Student: The target is a bacterial DUF5615 domain-containing protein: MKFLLDQNLPVRLIDAITAFDHEVEHVRLMGLATAGDREIWALAASRGAVVVSKDKDFLLLAQLSASGQPLVHLNLGNCSNDELYAIVRRDWTSVVARLTDGAAIVEVRP

The starting design is a 94-residue minibinder: GEGGEEEEEEEEEREVEIMKKRVKLHKKFNKLVREAREVAKKIMPPEEIEAILEKYREKREKAVKKNSDKLFEKAIKEFKKEVKRLKKILKRLQ

Predicted starting complex, target first:
């Protein structure tokens, strides 16, 4: 499975997600640090990637998407990067299972 | 302050440079995981496959925790040898 991390997530989150044998890209590593939400959404759709973001604006894009492009929404509030990495390591197997079952939106909470 | 925000951006830029190199190692490792699974599924049950993969995942995780691309490359080299061994076993069974 492929994931695309938006610019507001730390790049080291790649280490946490790749522990589950998935391909992970980050917009900052692609030279797209200033890309808007619609551009990121379209890029993920073209690459068959699941968008991962803390930003609620992607919820609207996922709800309105004719393509059925899935989203992982990290609804964590304020947390440290270390807390973020731990939560991802805790939950990513379940996240992938829900995406494989066809969930359009998977929400991750503290 | 303003100095705190500038410091945070400089740290993220350093993390980007580190991760540019490391992403290539992750891609190599994940290719080996796929190759190992494809070969091993023809010669052993799923529990044995995952035990082999977990051994190399632990080496990768240690390398990541130590921020050592040298250890990561060593883990990849060892994993390549394991995949080669599995391919040899499969060839003998065919």

How does it sit?

Tutor: Every structure and change in binding here is predicted, not measured. The binder's first helix lies along the target, with Val16, Met19 and Val23 covering a hydrophobic patch of target Val11, Ile14 and Leu29. Polar contacts flank it, and the second helix offers Arg57 and Arg60 to target Asp21. This design is our reference until another beats it.

Student: How is binding affected by swapping binder Met19 to Arg?

Tutor: Very negatively, by prediction. Met19 nestles among target Val11, Arg12, Ile14, Asp15 and Leu29, whereas the arginine design cannot be placed reliably. Probably a charge is unwelcome in that largely greasy site.

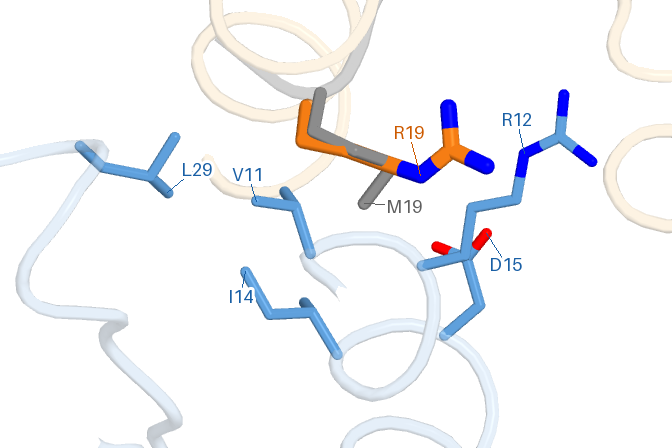
Binder Met19 (gray) to Arg (orange), with target Val11, Arg12, Ile14, Asp15 and Leu29 in blue. Throughout, dashed lines are the polar contacts of just the one model drawn; only those that persist from model to model count as bonds in the text.

Student: Is the His26 to Arg design worse at binding than the reference?

Tutor: Yes, it is predicted to be worse. This first-helix histidine hydrogen-bonds to target Asp15 and Thr18. Arginine engages both too, but binder Asn30 and Arg37 lose their hold on the target loop around Asp21, so its extra length may unsettle its neighbours.

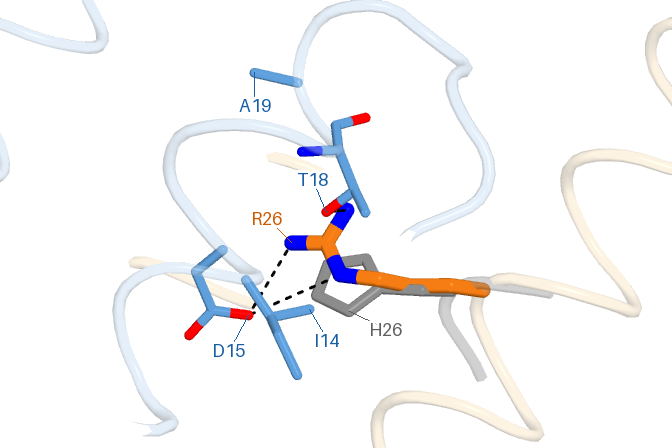
His26 to Arg, with target Asp15 and Thr18.

Student: Sort Asn30 to Asp: stronger binder, weaker binder, or no change?

Tutor: Weaker, as modelled. Asn30, a turn further along, rests on target Asp21 and hydrogen-bonds to the backbone of target His22. Aspartate keeps neither contact, and nearby salt bridges to target Asp21 and Glu23 disappear. Those acids likely repel it.

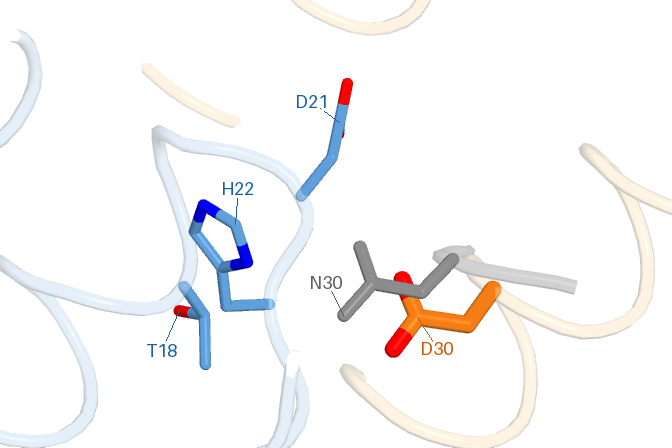
Asn30 to Asp, with target Asp21 and His22.

Student: What does Val33 to Trp do to binding?

Tutor: Little, in the prediction. This first-helix position trades contact with target Asp21 for target Phe20, while binder Asn30 and Arg37 let go of that aspartate. The gain and losses may cancel.

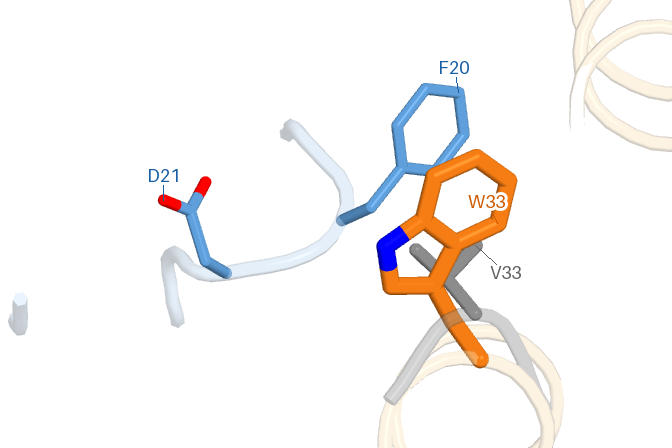
Val33 to Trp, with target Phe20 and Asp21.

Student: Does Arg22 to Lys bind worse than the reference?

Tutor: Yes, it is computed to be far worse. From the first helix, both residues form a salt bridge with target Asp15, and lysine even avoids a close approach to the like-charged target Arg12. The contacts do not explain the drop.

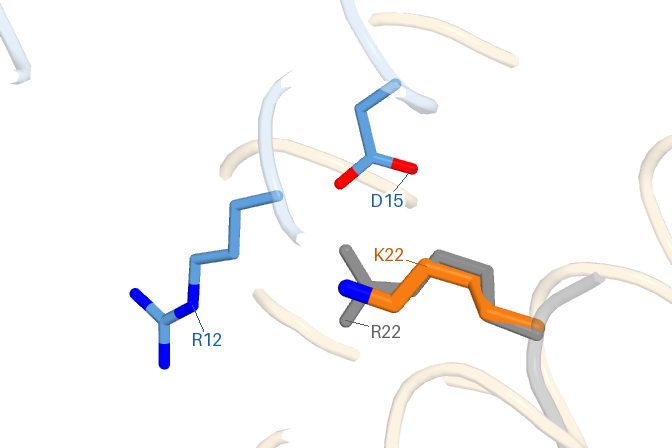
Arg22 to Lys, with target Arg12 and Asp15.

Student: Is Glu12 to Tyr stronger, weaker, or unchanged?

Tutor: Essentially unchanged in predicted binding. Early in the first helix, Glu12 hydrogen-bonds to the backbone of target Val11 and leans on target Arg28. Tyrosine bonds instead to the target backbone at Gln7 and Leu9 and lies against Val11 and Arg28, apparently an even trade.

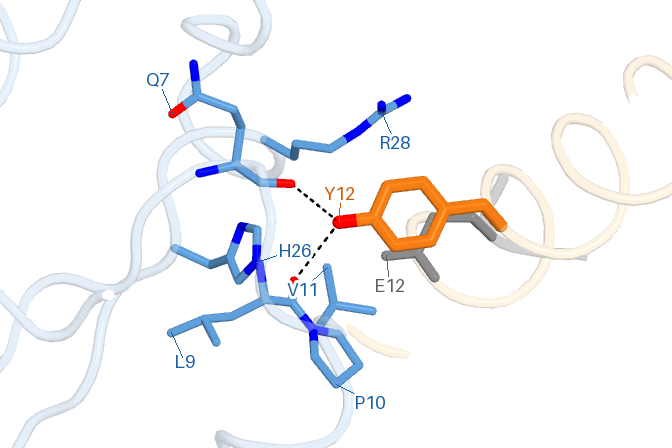
Glu12 to Tyr, with target Gln7, Leu9, Val11 and Arg28.

Student: How is binding affected by Ile89 to Glu?

Tutor: It isn't, really, as modelled. The position is on the third helix, where neither side chain engages the target.

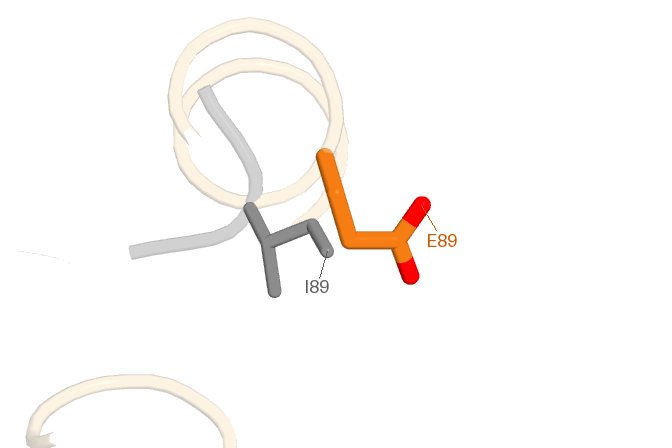
Ile89 to Glu, with no target residue close enough to draw.

Student: Is binder Glu15 to Asp worse than the reference?

Tutor: No, it is predicted to bind better. Both acids, on the first helix, lie against target Arg12 and form a salt bridge with it. Binder Glu12 shifts its packing from target Arg28 to Pro10, so the shorter acid may seat this end more snugly. This design becomes the reference.

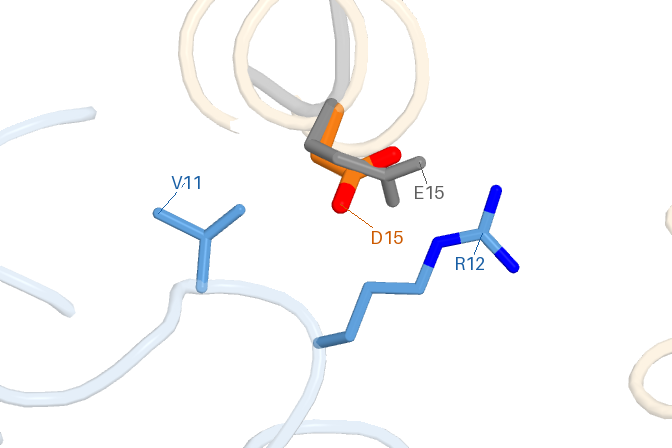
Glu15 to Asp, with target Val11 and Arg12.

Student: With that swap carried forward, where does Met19 to Leu fall: stronger, weaker, or no change?

Tutor: Far weaker, by prediction. Leucine keeps target Val11, Ile14 and Leu29 but misses Arg12 and Asp15, and binder Glu61 loses its salt bridge to target Arg89. The shorter, branched chain may fit this particular design poorly, though the lost contacts need not be the cause.

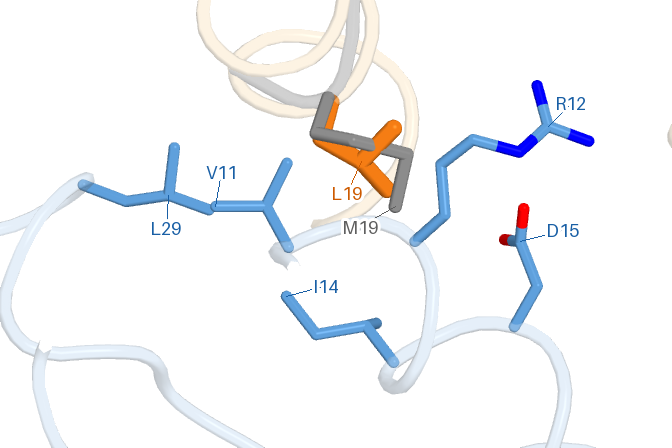
Met19 to Leu, with target Val11, Arg12, Ile14, Asp15 and Leu29.

Student: How does His26 to Arg affect binding in this reference?

Tutor: Very negatively, as computed. Arginine holds target Thr18, but nothing replaces histidine's hydrogen bond to target Asp15. Binder Asn30 again loses its loop contacts, and binder Val23 leaves target Leu29. The compact ring seems the better fit in both settings.

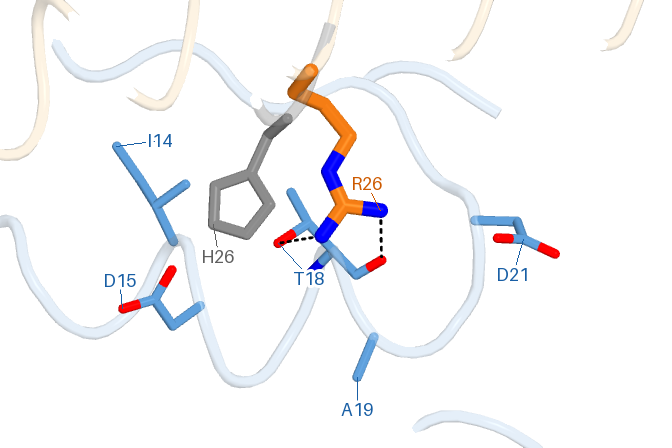
His26 to Arg, with target Asp15, Thr18 and Asp21.

Student: Is Asn30 to Ala a worse binder than the reference?

Tutor: No, it is predicted to be about equivalent. Alanine gives up the hydrogen bond to target His22 and only grazes target Asp21 and Glu23. That bond looks dispensable, although a new salt bridge from binder Glu12 to target Arg28 may compensate.

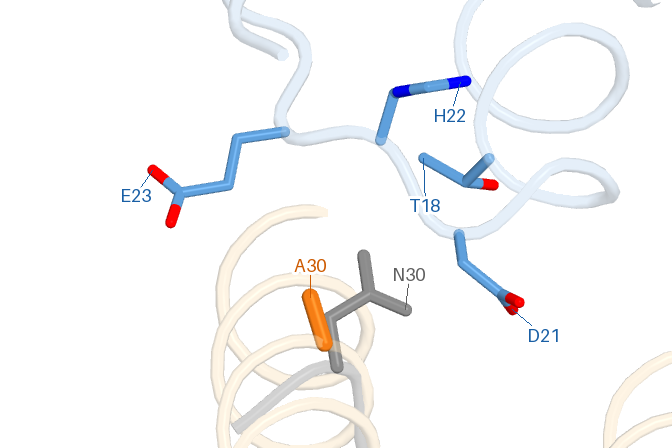
Asn30 to Ala, with target Asp21, His22 and Glu23.

Student: Which bin for Asn30 to Ser: stronger, weaker, or no change?

Tutor: No real change is expected. Serine merely brushes the target loop that asparagine holds, while binder Arg60 picks up target Ala19. Since small neutral residues are tolerated, aspartate's trouble is probably its charge.

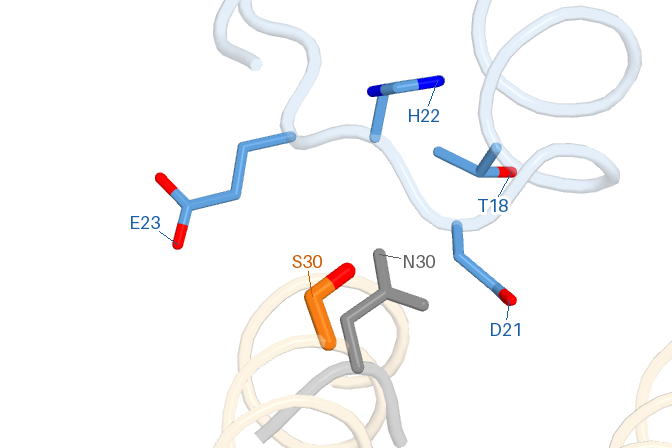
Asn30 to Ser, with target Asp21, His22 and Glu23.

Student: What does Glu12 to Tyr do to binding now?

Tutor: It lowers predicted binding. Here Glu12 touches target Pro10 and bonds to the backbone of target Val11, while tyrosine finds no lasting partner. The swap is neutral in the starting design, so its effect seems to depend on binder position 15.

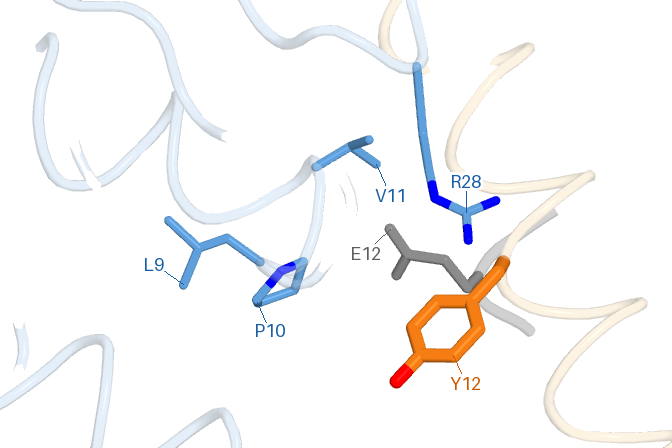
Glu12 to Tyr, with target Pro10, Val11 and Arg28.

Student: Does Asn30 to Leu bind worse than the reference?

Tutor: No, better, as modelled. Leucine forgoes the bond to target His22 but packs against both target Asp21 and Glu23, and binder Arg60 gains a hydrogen bond to the backbone of target Ala19. Even acidic side chains have carbon stems, which leucine plausibly covers better than alanine or serine can. This is the new reference, carrying binder Asp15 and Leu30.

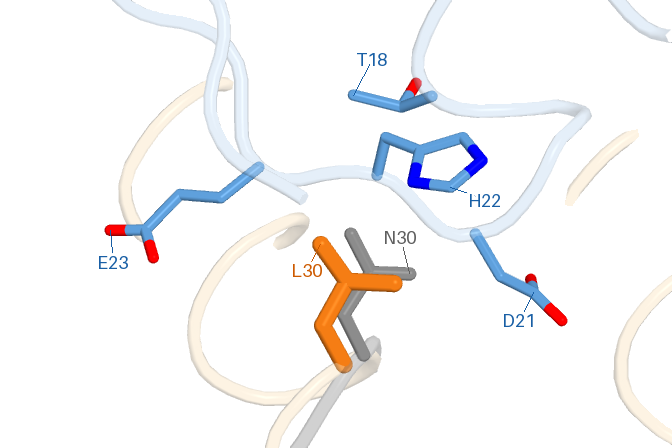
Asn30 to Leu, with target Asp21, His22 and Glu23.

Student: Sort Ala51 to Arg: stronger, weaker, or no change?

Tutor: No appreciable change is predicted. At this second-helix position, neither residue makes sustained contact with the target.

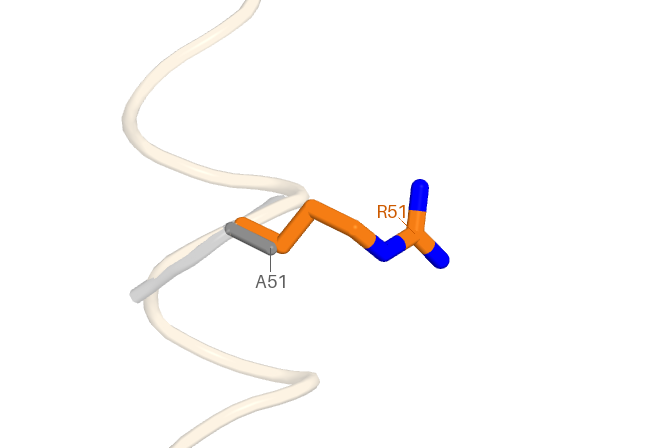
Ala51 to Arg, with no target residue near enough to show.

Student: How is binding affected by Ile18 to Lys?

Tutor: Negatively, by prediction. Neither residue holds the target from this first-helix site, and the only new contact is binder Arg22 resting on target Asp15. That leaves the loss unexplained.

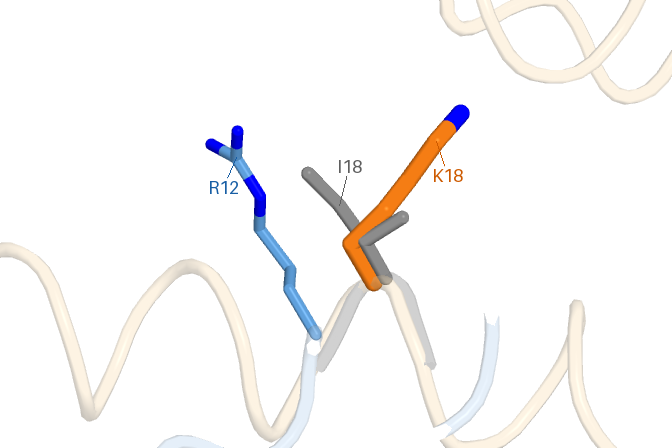
Ile18 to Lys, with target Arg12.

Student: Is Met19 to Leu worse than the present reference?

Tutor: No, here its computed binding is about equal. Leucine keeps target Val11 and Ile14 while losing Arg12, Asp15 and Leu29, and binder Arg22 settles against target Asp15. Perhaps binder Leu30 makes the design more forgiving, but the contacts do not show why. Methionine stays.

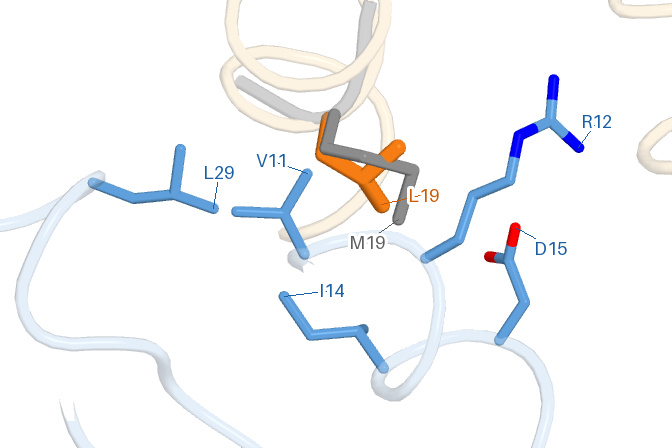
Met19 to Leu, with target Val11, Arg12, Ile14, Asp15 and Leu29.

Student: Is binder Asp15 to Val stronger, weaker, or unchanged?

Tutor: Weaker, in the prediction. Valine cannot form the salt bridge with target Arg12 and scarcely reaches it. Binder Glu12 and Val16 also lose contacts around target Pro10 and Val11, suggesting that the charge pair anchors this end of the helix.

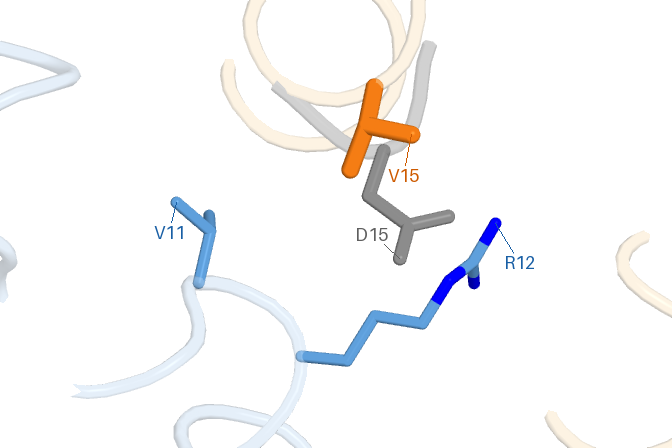
Asp15 to Val, with target Val11 and Arg12.

Student: How does Gly1 to Ser affect binding?

Tutor: Hardly at all, as modelled. Both residues sit in the loop at the binder's tip, clear of the target.

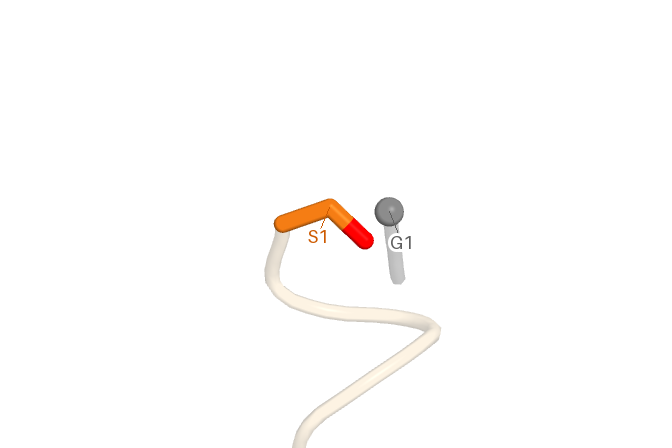
Gly1 to Ser, with the old binder overlaid on the new pose and no target residue close enough to draw.

Student: Which design is best overall?

Tutor: The one combining Glu15 to Asp with Asn30 to Leu. It is predicted to bind far better than the start, with a confidently modelled interface.

Its sequence is: GEGGEEEEEEEEERDVEIMKKRVKLHKKFLKLVREAREVAKKIMPPEEIEAILEKYREKREKAVKKNSDKLFEKAIKEFKKEVKRLKKILKRLQ

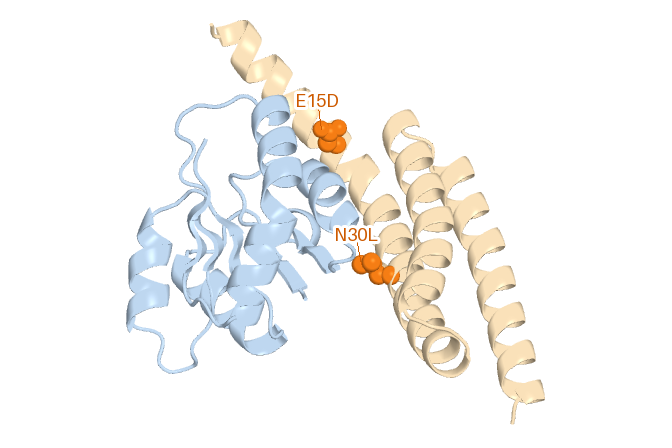
The final complex, with the target pale blue, the binder pale orange and the changed side chains as orange spheres.

Student: So what does this target want from a binder?

Tutor: The predictions favor a helix that lays hydrophobic Val16, Met19 and Val23 over target Val11, Ile14 and Leu29. Methionine is the dependable choice at 19, with leucine tolerated in only one setting. Around that core they favor a short acid at binder 15 for target Arg12, arginine at 22 for target Asp15, histidine at 26 for target Asp15 and Thr18, and leucine at 30 against target Asp21 and Glu23. Glutamate is the safer residue at binder 12, and the second helix's Arg57 and Arg60 keep their pairing with target Asp21.

In the binder, they disfavor arginine at 19 or 26, lysine at 18 or 22, valine at 15 and aspartate at 30. Swaps far from the interface change little, while one that looks harmless at the interface in one design can cost predicted binding in another.